How can an antibody hold a largely helical surface on which small side chains lie among acidic, basic and neutral polar groups? Covering such a site displaces water, and any polar group buried in the process needs a new partner. The site belongs to an Asp23/Gls24 family envelope stress response protein from Actinomycetota, and the binder is an antibody Fv. None of these binders has been made or tested, so all structures and effects on binding are predictions.

The target sequence, possibly one domain of the protein, is: MSDQLVITEPEGTVCVPAATLARIVVRAAERADGARVRRPRRGVDVEVAGGSATVTLRLAARYGTVLPQLAEEVQGHVASALEQMCGVEVRSVDLAIEELV

The starting design is: VH: EVQLVESGGGLVQPGGSLRLSCAASGFTLSSRLIHWVRQAPGKGLEWVAAIGSKFGNTYYADSVKGRFTISADTSKNTAYLQMNSLRAEDTAVYYCSRYGATGSSAVWGQGTLVTVSS VL: DIQMTQSPSSLSASVGDRVTITCRASQDIFDLLAWYQQKPGKAPKLLIYSASNLKSGVPSRFSGSRSGTDFTLTISSLQPEDFATYYCQQLFDWPFTFGQGTKVEIK

The predicted pose of the binder on its target:
Amino acid sequence: MSDQLVITEPEGTVCVPAATLARIVVRAAERADGARVRRPRRGVDVEVAGGSATVTLRLAARYGTVLPQLAEEVQGHVASALEQMCGVEVRSVDLAIEELV
Amino acid sequence: EVQLVESGGGLVQPGGSLRLSCAASGFTLSSRLIHWVRQAPGKGLEWVAAIGSKFGNTYYADSVKGRFTISADTSKNTAYLQMNSLRAEDTAVYYCSRYGATGSSAVWGQGTLVTVSS
Amino acid sequence: DIQMTQSPSSLSASVGDRVTITCRASQDIFDLLAWYQQKPGKAPKLLIYSASNLKSGVPSRFSGSRSGTDFTLTISSLQPEDFATYYCQQLFDWPFTFGQGTKVEIK
Repeated sequence: MSDQLVITEPEGTVCVPAATLARIVVRAAERADGARVRRPRRGVDVEVAGGSATVTLRLAARYGTVLPQLAEEVQGHVASALEQMCGVEVRSVDLAIEELV
Repeated sequence: EVQLVESGGGLVQPGGSLRLSCAASGFTLSSRLIHWVRQAPGKGLEWVAAIGSKFGNTYYADSVKGRFTISADTSKNTAYLQMNSLRAEDTAVYYCSRYGATGSSAVWGQGTLVTVSS
Repeated sequence: DIQMTQSPSSLSASVGDRVTITCRASQDIFDLLAWYQQKPGKAPKLLIYSASNLKSGVPSRFSGSRSGTDFTLTISSLQPEDFATYYCQQLFDWPFTFGQGTKVEIK
């Protein structure tokens, strides 16, 4: 049972607990004005294969927000956070905007 | 061979502007984050700014926010730091650096000196 | 912002001594901490990544450890080439703050 992300590098491995990973992603996503992750444990999914990550993220957006711009900001912040903090290359950040609030 | 080379430092008056360049070779900027770190004479290291690899998101220290702009030109494999409204406390050696989060691929340039003085 | 409190600010030691430098983070940063060595006039050099992993080519007398938010760089037997300034940096959240530095001098 794995409750962590394992990052393998030529010099060794780095483990990031799943709760830590979710906090990293949520903090990054919420840097975009108007984005909220309502359920961090269920709203964040990160899959790593071959040194690349695919992120699925479920959001609430503030009513009146320009959704294409919000999506781009969220994708950028999340990708940058994972690349910077966990050393993985991000293949995609897939967003589902499930609520307007 | 992976290298970062800073250029564009010099003497500038308070309130002036200067653009620093960070030329990369041996890797493609679009796949990695680039950071600027500065060090005032006789002082410690201070993180300044970063630009993200995929979507170009930018991040700044509070001390430079609104005055400095980080950018990249992937066709020239070069990152830039545009510094406006310069102050005496911006005097420092400016390094560009590439992260690997694991540190195994971390690269630093040699630094370029910026002096802000009347 | 995450503050990194590094201590001591300087120390004097003899060749062969065991040297310990600490950084404390103001909040949990997990293992996302690096240690650097800097000699005068040079760019910083990475020693330790992810709190405890030795960068390739760095002598094995250097080690890093973590206990909660307390991080330690240890030099098990100080050598003449180890006289330098050492910095920690947290890599958990923007801005990626450094400790204030520790200057290691020969006694």

Numbering runs sequentially along each chain, without an antibody scheme. Binder residues are marked VH or VL, and unmarked residues belong to the target. Each trial modifies the running best, initially the starting design.

What does VH K54Y + VL D93N do to the design?

It is expected to reduce affinity greatly. In the starting design, VH Lys54 hydrogen-bonds to the Arg91 backbone, and VL Asp93 forms salt bridges with Arg27 and Arg31. The variant has no reliable binding geometry from which to read new contacts. Asparagine lacks the charge that complements those arginines, and tyrosine lacks lysine's flexible reach, so either replacement could be responsible.

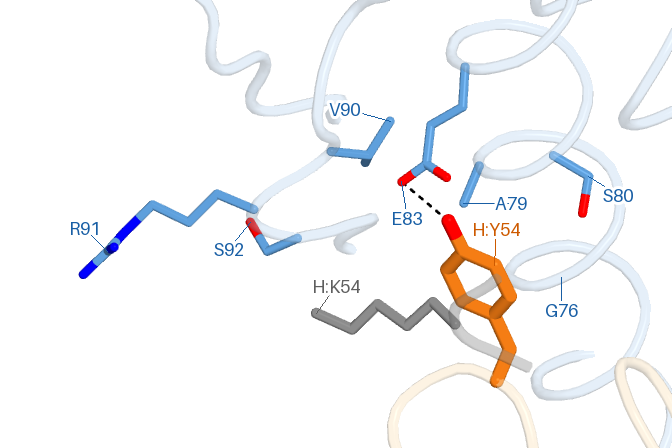
VH K54Y is shown near Glu83 and Arg91, with the old side chain gray, the new one orange and target residues blue. Here and below, any dashes link polar atoms that lie close in one sampled model; a bond that most other predictions lack is treated as absent in the text.

How does VH G52A + N57Y + Y59V fare?

The calculation strongly disfavors it. Beforehand, VH Gly52 grazes Ser80, VH Asn57 rests against Gly76, and VH Tyr59 covers His77 and Ser80 while hydrogen-bonding to the histidine. The variant cannot be placed with confidence. Added bulk close to the helix and loss of the tyrosine's contacts are both plausible causes.

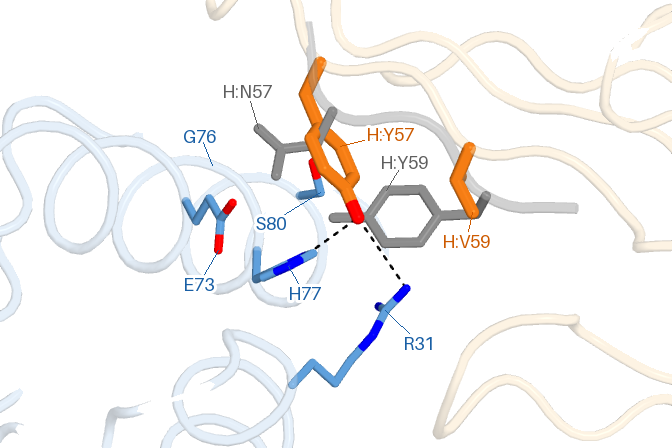
VH N57Y + Y59V is shown with Gly76, His77 and Ser80.

What follows from the single replacement VL F30E?

It is expected to enhance affinity, and the variant becomes the running best. VL Phe30 lies against Thr20, whereas the glutamate finds no steady partner at this stage. Elsewhere, VH Leu33 gains contact with Ser80 and the backbones of VH Ser53 and VH Lys54 gain hydrogen bonds to Glu83, while VL Gln27 loses its bond to Arg27. The local contacts do not explain the gain, which may reflect better seating of the whole Fv.

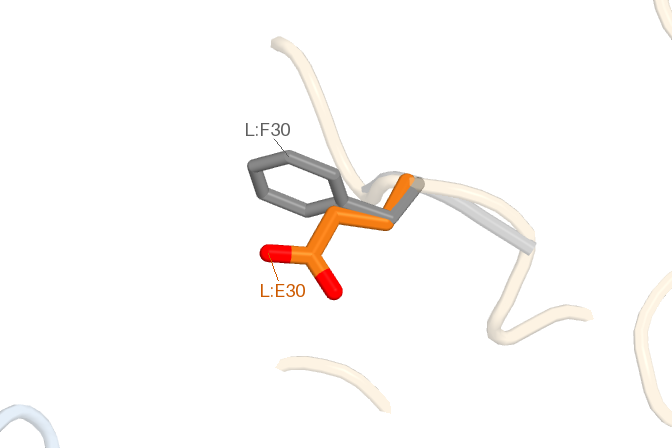
VL F30E is shown with the old binder laid onto the new pose and no target residue close enough to draw.

With VL Glu30 in place, what is the effect of VH R32Y + S53R + F55A?

A large reduction in affinity is expected. The replacements remove the salt bridge from VH Arg32 to Glu9, the VH Ser53 hydroxyl that bonds to Glu83, and the VH Phe55 ring lying over Gln75, Gly76 and Ala79. No dependable pose emerges, and the cost cannot be divided among these losses.

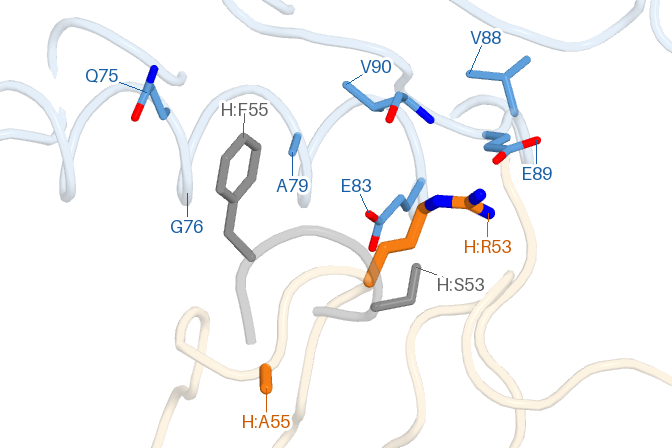
VH S53R + F55A is overlaid on the earlier pose beside Gln75, Gly76, Ala79 and Glu83.

How does VH F55Y + Y59S compare with the running best?

It is strongly disfavored by the calculation. The binder shifts, and VH Tyr55 meets Ala79, Val90 and Ser92, leaving Gln75 and Gly76. VH Ser59 bonds to Gln84 in place of the tyrosine's contacts with His77 and Ser80. New contacts form, including a backbone hydrogen bond between VH Thr102 and Cys86, but VH Asn57 releases Gly76 and VH Leu33 releases Ser80. The gains apparently fail to repay the lost hold on the helix.

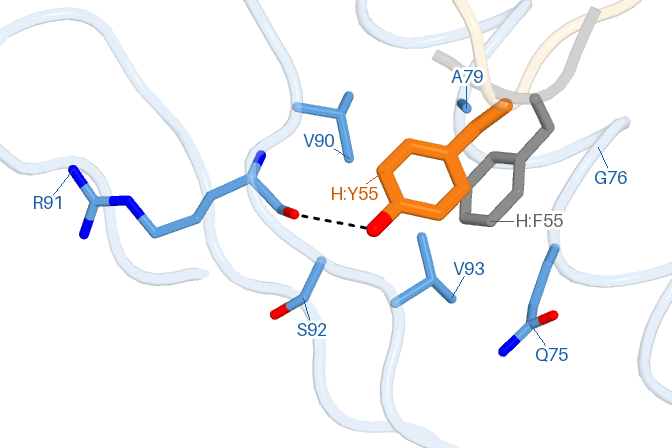
VH F55Y is shown among Gln75, Gly76, Ala79, Val90 and Ser92.

What happens with VH F55V alone?

This replacement is expected to reduce affinity sharply. Valine is hydrophobic, but its short, branched side chain probably cannot span Gln75, Gly76 and Ala79 as the ring does, and no convincing complex results. Glycine and alanine leave a shallow patch on a helix, which a broad, flat side chain is well shaped to cover.

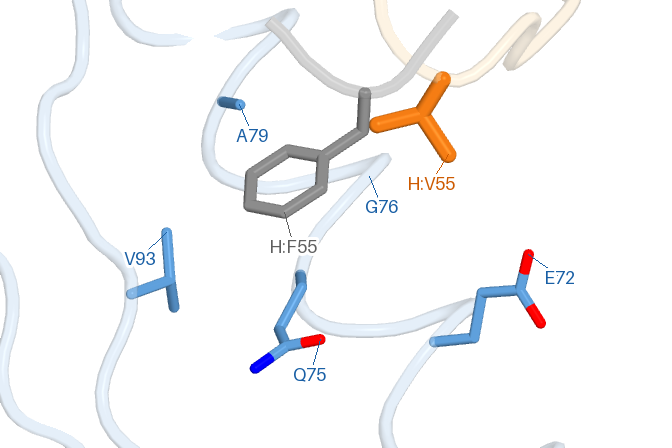
VH F55V is shown beside Gln75, Gly76 and Ala79.

Where does VH L33I + K54L leave the design?

The calculation disfavors it by a wide margin. VH Leu33 sits against Ser80 and Glu83, and isoleucine's earlier branch may alter that fit. Leucine at VH position 54 retains a backbone that could bond to Glu83 but has no amino group to offer the Arg91 backbone. With the variant's placement uncertain, neither explanation can be singled out.

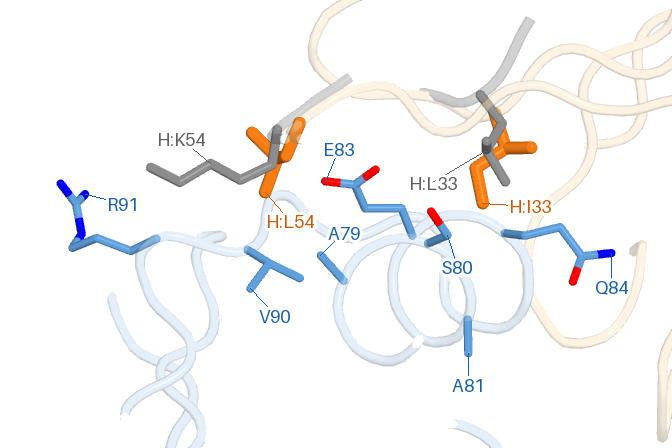
VH L33I + K54L is shown with Ser80, Glu83 and Arg91.

What comes of VH F55S + VL L32Q + VL F96L?

The combination is expected to reduce affinity substantially. It alters the packing of VH Phe55 around Gly76, VL Leu32 on Met85 and VL Phe96 on Gln84, and yields no trustworthy pose. Given the result with VH F55V, losing that ring may be sufficient, so little can be inferred about the VL replacements.

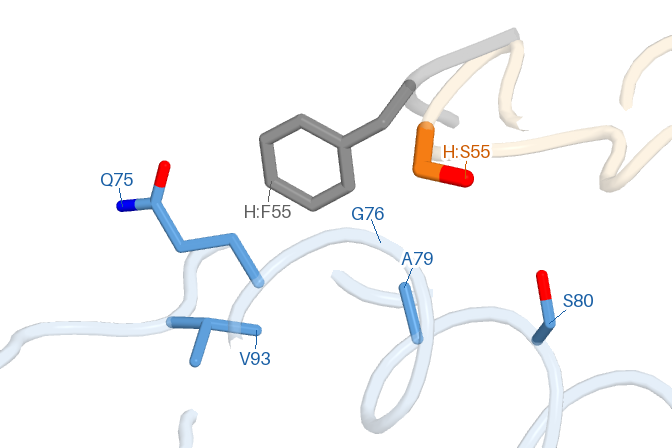
VH F55S is superimposed on the earlier pose near Gln75, Gly76 and Ala79.

How does the design respond to VH G52E + VH Y59R + VL D93Y?

The variant is heavily disfavored by the calculation. Glutamate brings bulk and negative charge to where VH Gly52 skims Ser80 and Glu83. VH Tyr59, which bonds to His77 and Ser80, is gone, as is the VL Asp93 charge that pairs with Arg31. Any of these could matter, and the new contacts remain unresolved.

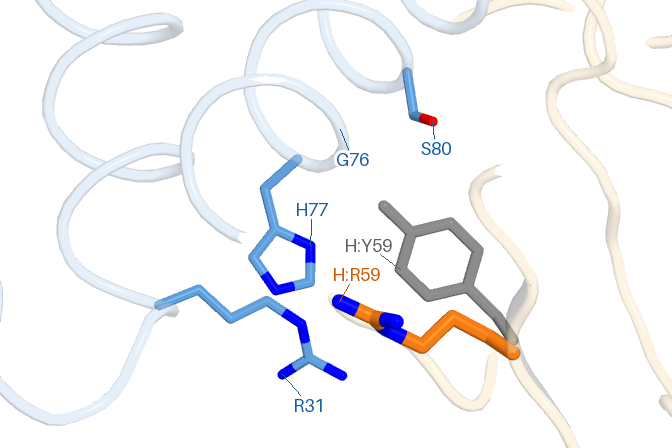
VH Y59R is laid onto the earlier pose with Arg31, His77 and Ser80.

What is the outcome of VH Y99Q + VL W94L + VL F96H?

These replacements are expected to reduce affinity greatly. In the running best, VH Tyr99 and VL Phe96 lie against Gln84, and VL Trp94 against Arg31. All become smaller at once, and the variant has no well-defined pose. Too much aromatic surface may be lost together, although that does not make any one ring indispensable.

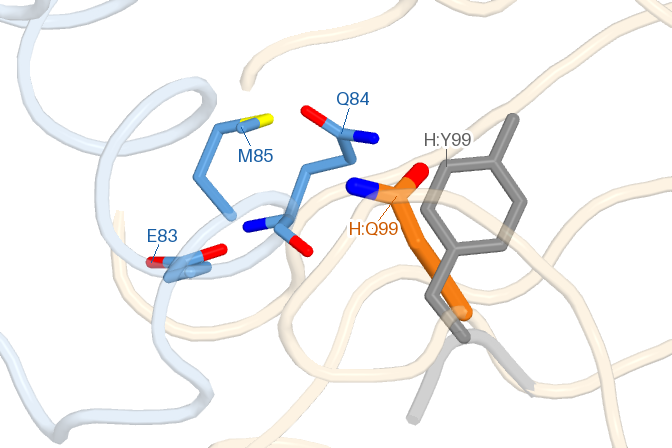
VH Y99Q is overlaid on the earlier pose next to Glu83, Gln84 and Met85.

What about VH K54R + VL L32D?

The calculation strongly disfavors the pair. Arginine keeps the charge of VH Lys54, but its broader tip may fit poorly at the Arg91 backbone. Aspartate puts a charge where VL Leu32 touches the nonpolar Met85, which would probably make shedding water costly. No reliable structure is available to distinguish these possibilities.

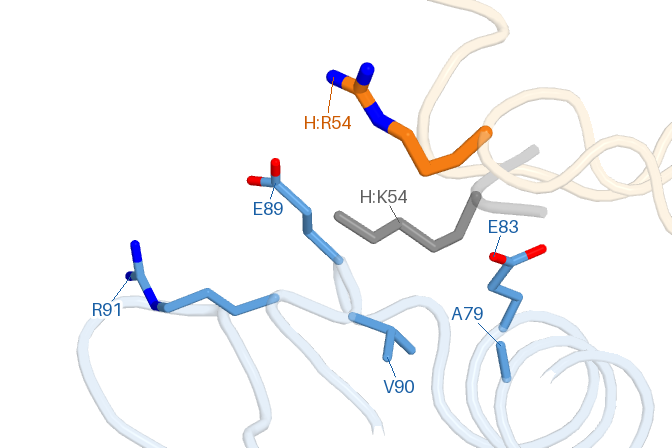
VH K54R is superimposed on the earlier pose near Glu83, Glu89 and Arg91.

How does VH R32Y fare on its own?

It is expected to reduce affinity by a large amount. Tyrosine cannot reproduce the salt bridge from VH Arg32 to Glu9, and the binder's position becomes uncertain. Here the replacement is isolated, though the cause could be either the missing charge or the difficulty of accommodating a rigid ring.

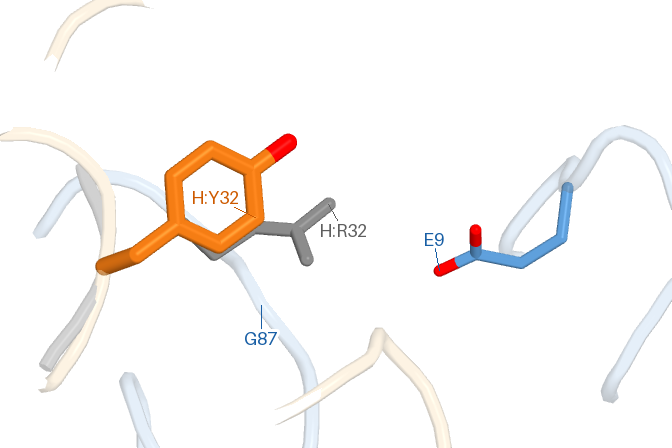
VH R32Y is laid onto the earlier pose beside Glu9 and Gly87.

What does VH S53G + F55L bring?

It is strongly disfavored by the calculation. Glycine removes the hydroxyl with which VH Ser53 bonds to Glu83 and may loosen the loop. Leucine offers no flat face to Gln75, Gly76 and Ala79. The variant settles into no credible pose, in keeping with the valine result, but either replacement may contribute.

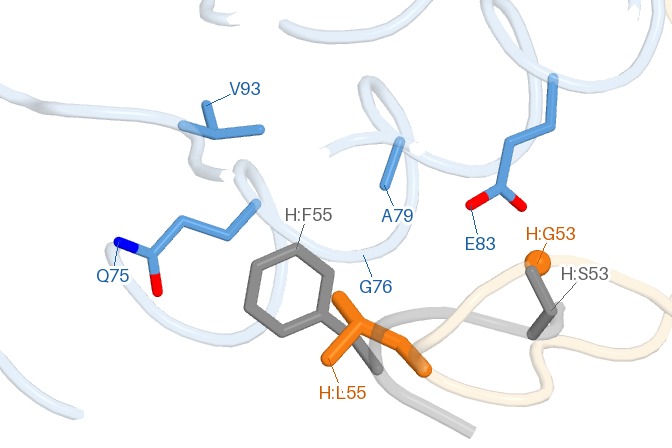
VH S53G + F55L is shown with Gln75, Gly76, Ala79 and Glu83.

What is the effect of VH N57T + VL L32I?

The pair is expected to enhance affinity, and both replacements join the running best. VH Thr57 stays against Gly76, though without the asparagine's hydrogen bonds to the Gly76 backbone and Ser80. VL Ile32 preserves the nonpolar contact with Met85. Farther away, VH Ser31 now meets Glu89, and VH Ala101 meets Ile7 and Cys86. The benefit may lie in this wider packing, but it cannot be assigned to either replacement.

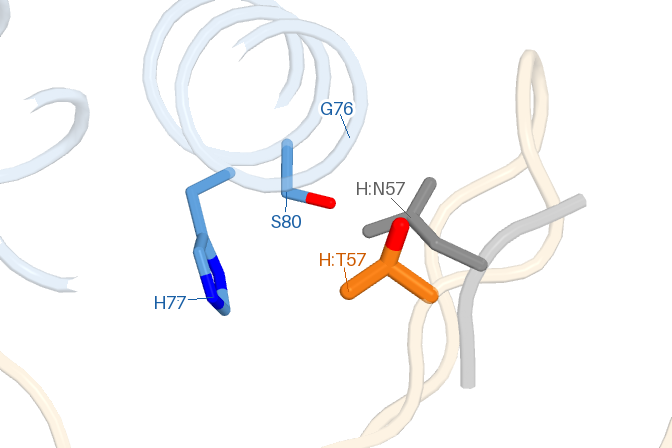
VH N57T is shown beside Gly76, His77 and Ser80.

On that background, how does VH Y99F + VL W94F + VL F96S fare?

The calculation favors it, making it the running best. VH Phe99 only brushes Gln84, like the tyrosine just before it. VL Ser96 gives up the contact with Gln84, but VL Phe94 now lies against Ser80 and Gln84 and bonds through its backbone to Arg31, on which the tryptophan rested. One ring thus seems to take over from another, although the replacements are not tested separately.

VH Thr57 also gains a hydrogen bond to the Gly76 backbone, VH Tyr59 reaches Arg31, and the VL Asp28 backbone bonds to Arg23. Among the losses are the bond from VH Tyr59 to Ser80 and the salt bridge from VH Arg32 to Glu9, so neither appears essential.

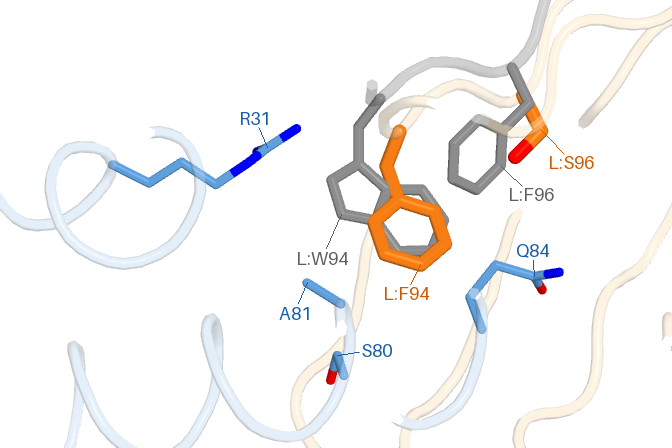
VL W94F + F96S is shown with Arg31, Ser80 and Gln84.

What follows from VH R32K + G52D?

A large reduction in affinity is expected, and the running best stands. VH Lys32 loses the arginine's contact with Gly87. VH Asp52 makes a hydrogen bond to Ser80, which glycine only grazes, but brings its negative charge close to Glu83. That glutamate loses its bonds to VH Ser53 and its contact with VH Leu33. Repulsion or crowding is a plausible cause, and crowding would also fit the alanine and glutamate variants, though the lysine may share the blame.

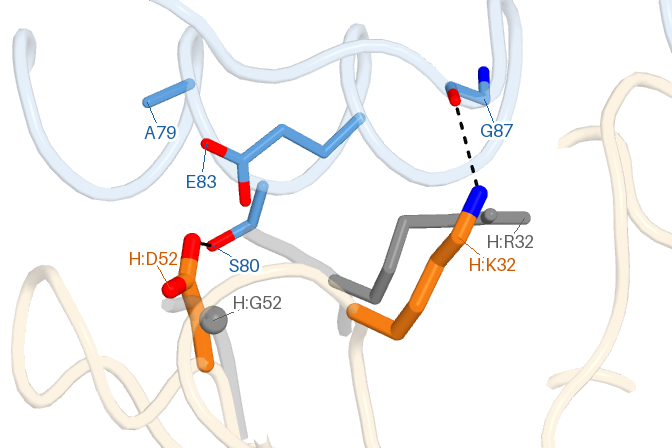
VH R32K + G52D is shown with Ser80, Glu83 and Gly87.

The best design overall carries VH N57T + Y99F and VL F30E + L32I + W94F + F96S. The calculation strongly favors it over the start and predicts its interface with confidence.

Its sequence is: VH: EVQLVESGGGLVQPGGSLRLSCAASGFTLSSRLIHWVRQAPGKGLEWVAAIGSKFGTTYYADSVKGRFTISADTSKNTAYLQMNSLRAEDTAVYYCSRFGATGSSAVWGQGTLVTVSS VL: DIQMTQSPSSLSASVGDRVTITCRASQDIEDILAWYQQKPGKAPKLLIYSASNLKSGVPSRFSGSRSGTDFTLTISSLQPEDFATYYCQQLFDFPSTFGQGTKVEIK

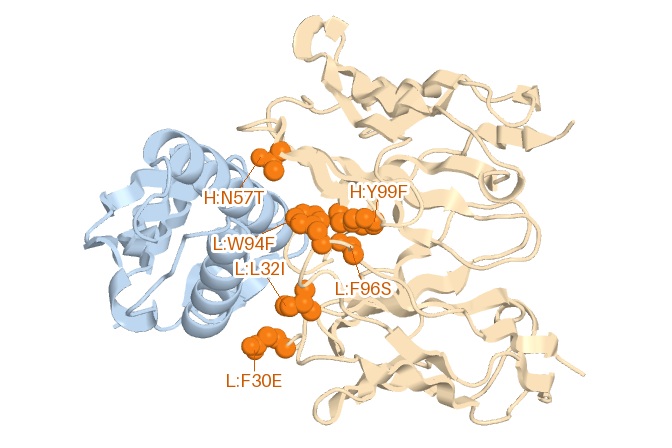
The whole final complex is shown with the target pale blue, the binder pale orange and side chains that differ from the start as orange spheres.

The predictions favor a binder that fits closely along the helix from Gln75 to Cys86. They favor phenylalanine at VH position 55 over Gly76 and Ala79, tyrosine at VH position 59 against His77, and an aliphatic side chain at VL position 32 against Met85. In the best design, VH Leu33, VH Thr57, VH Ala101 and VL Phe94 extend this packing. The helix's polar groups also have partners: Glu83 takes the VH Ser53 hydroxyl and the adjoining backbone, and Gln84 takes VH His35. Just beyond, VH Lys54 reaches the Arg91 backbone.

Opposite the arginine-rich helix, the predictions favor acidic side chains. VL Asp93 pairs with Arg27 and Arg31, and in the final complex VL Asp28 and VL Glu30 pair with Arg23.

The clearest replacements to avoid are VH F55V and VH R32Y, each strongly disfavored alone. Less certainly, because the evidence comes from combinations, the predictions argue against bulk or negative charge in place of VH Gly52, polar side chains facing Met85, and giving up VH Ser53, VH Lys54, VH Tyr59 or VL Asp93.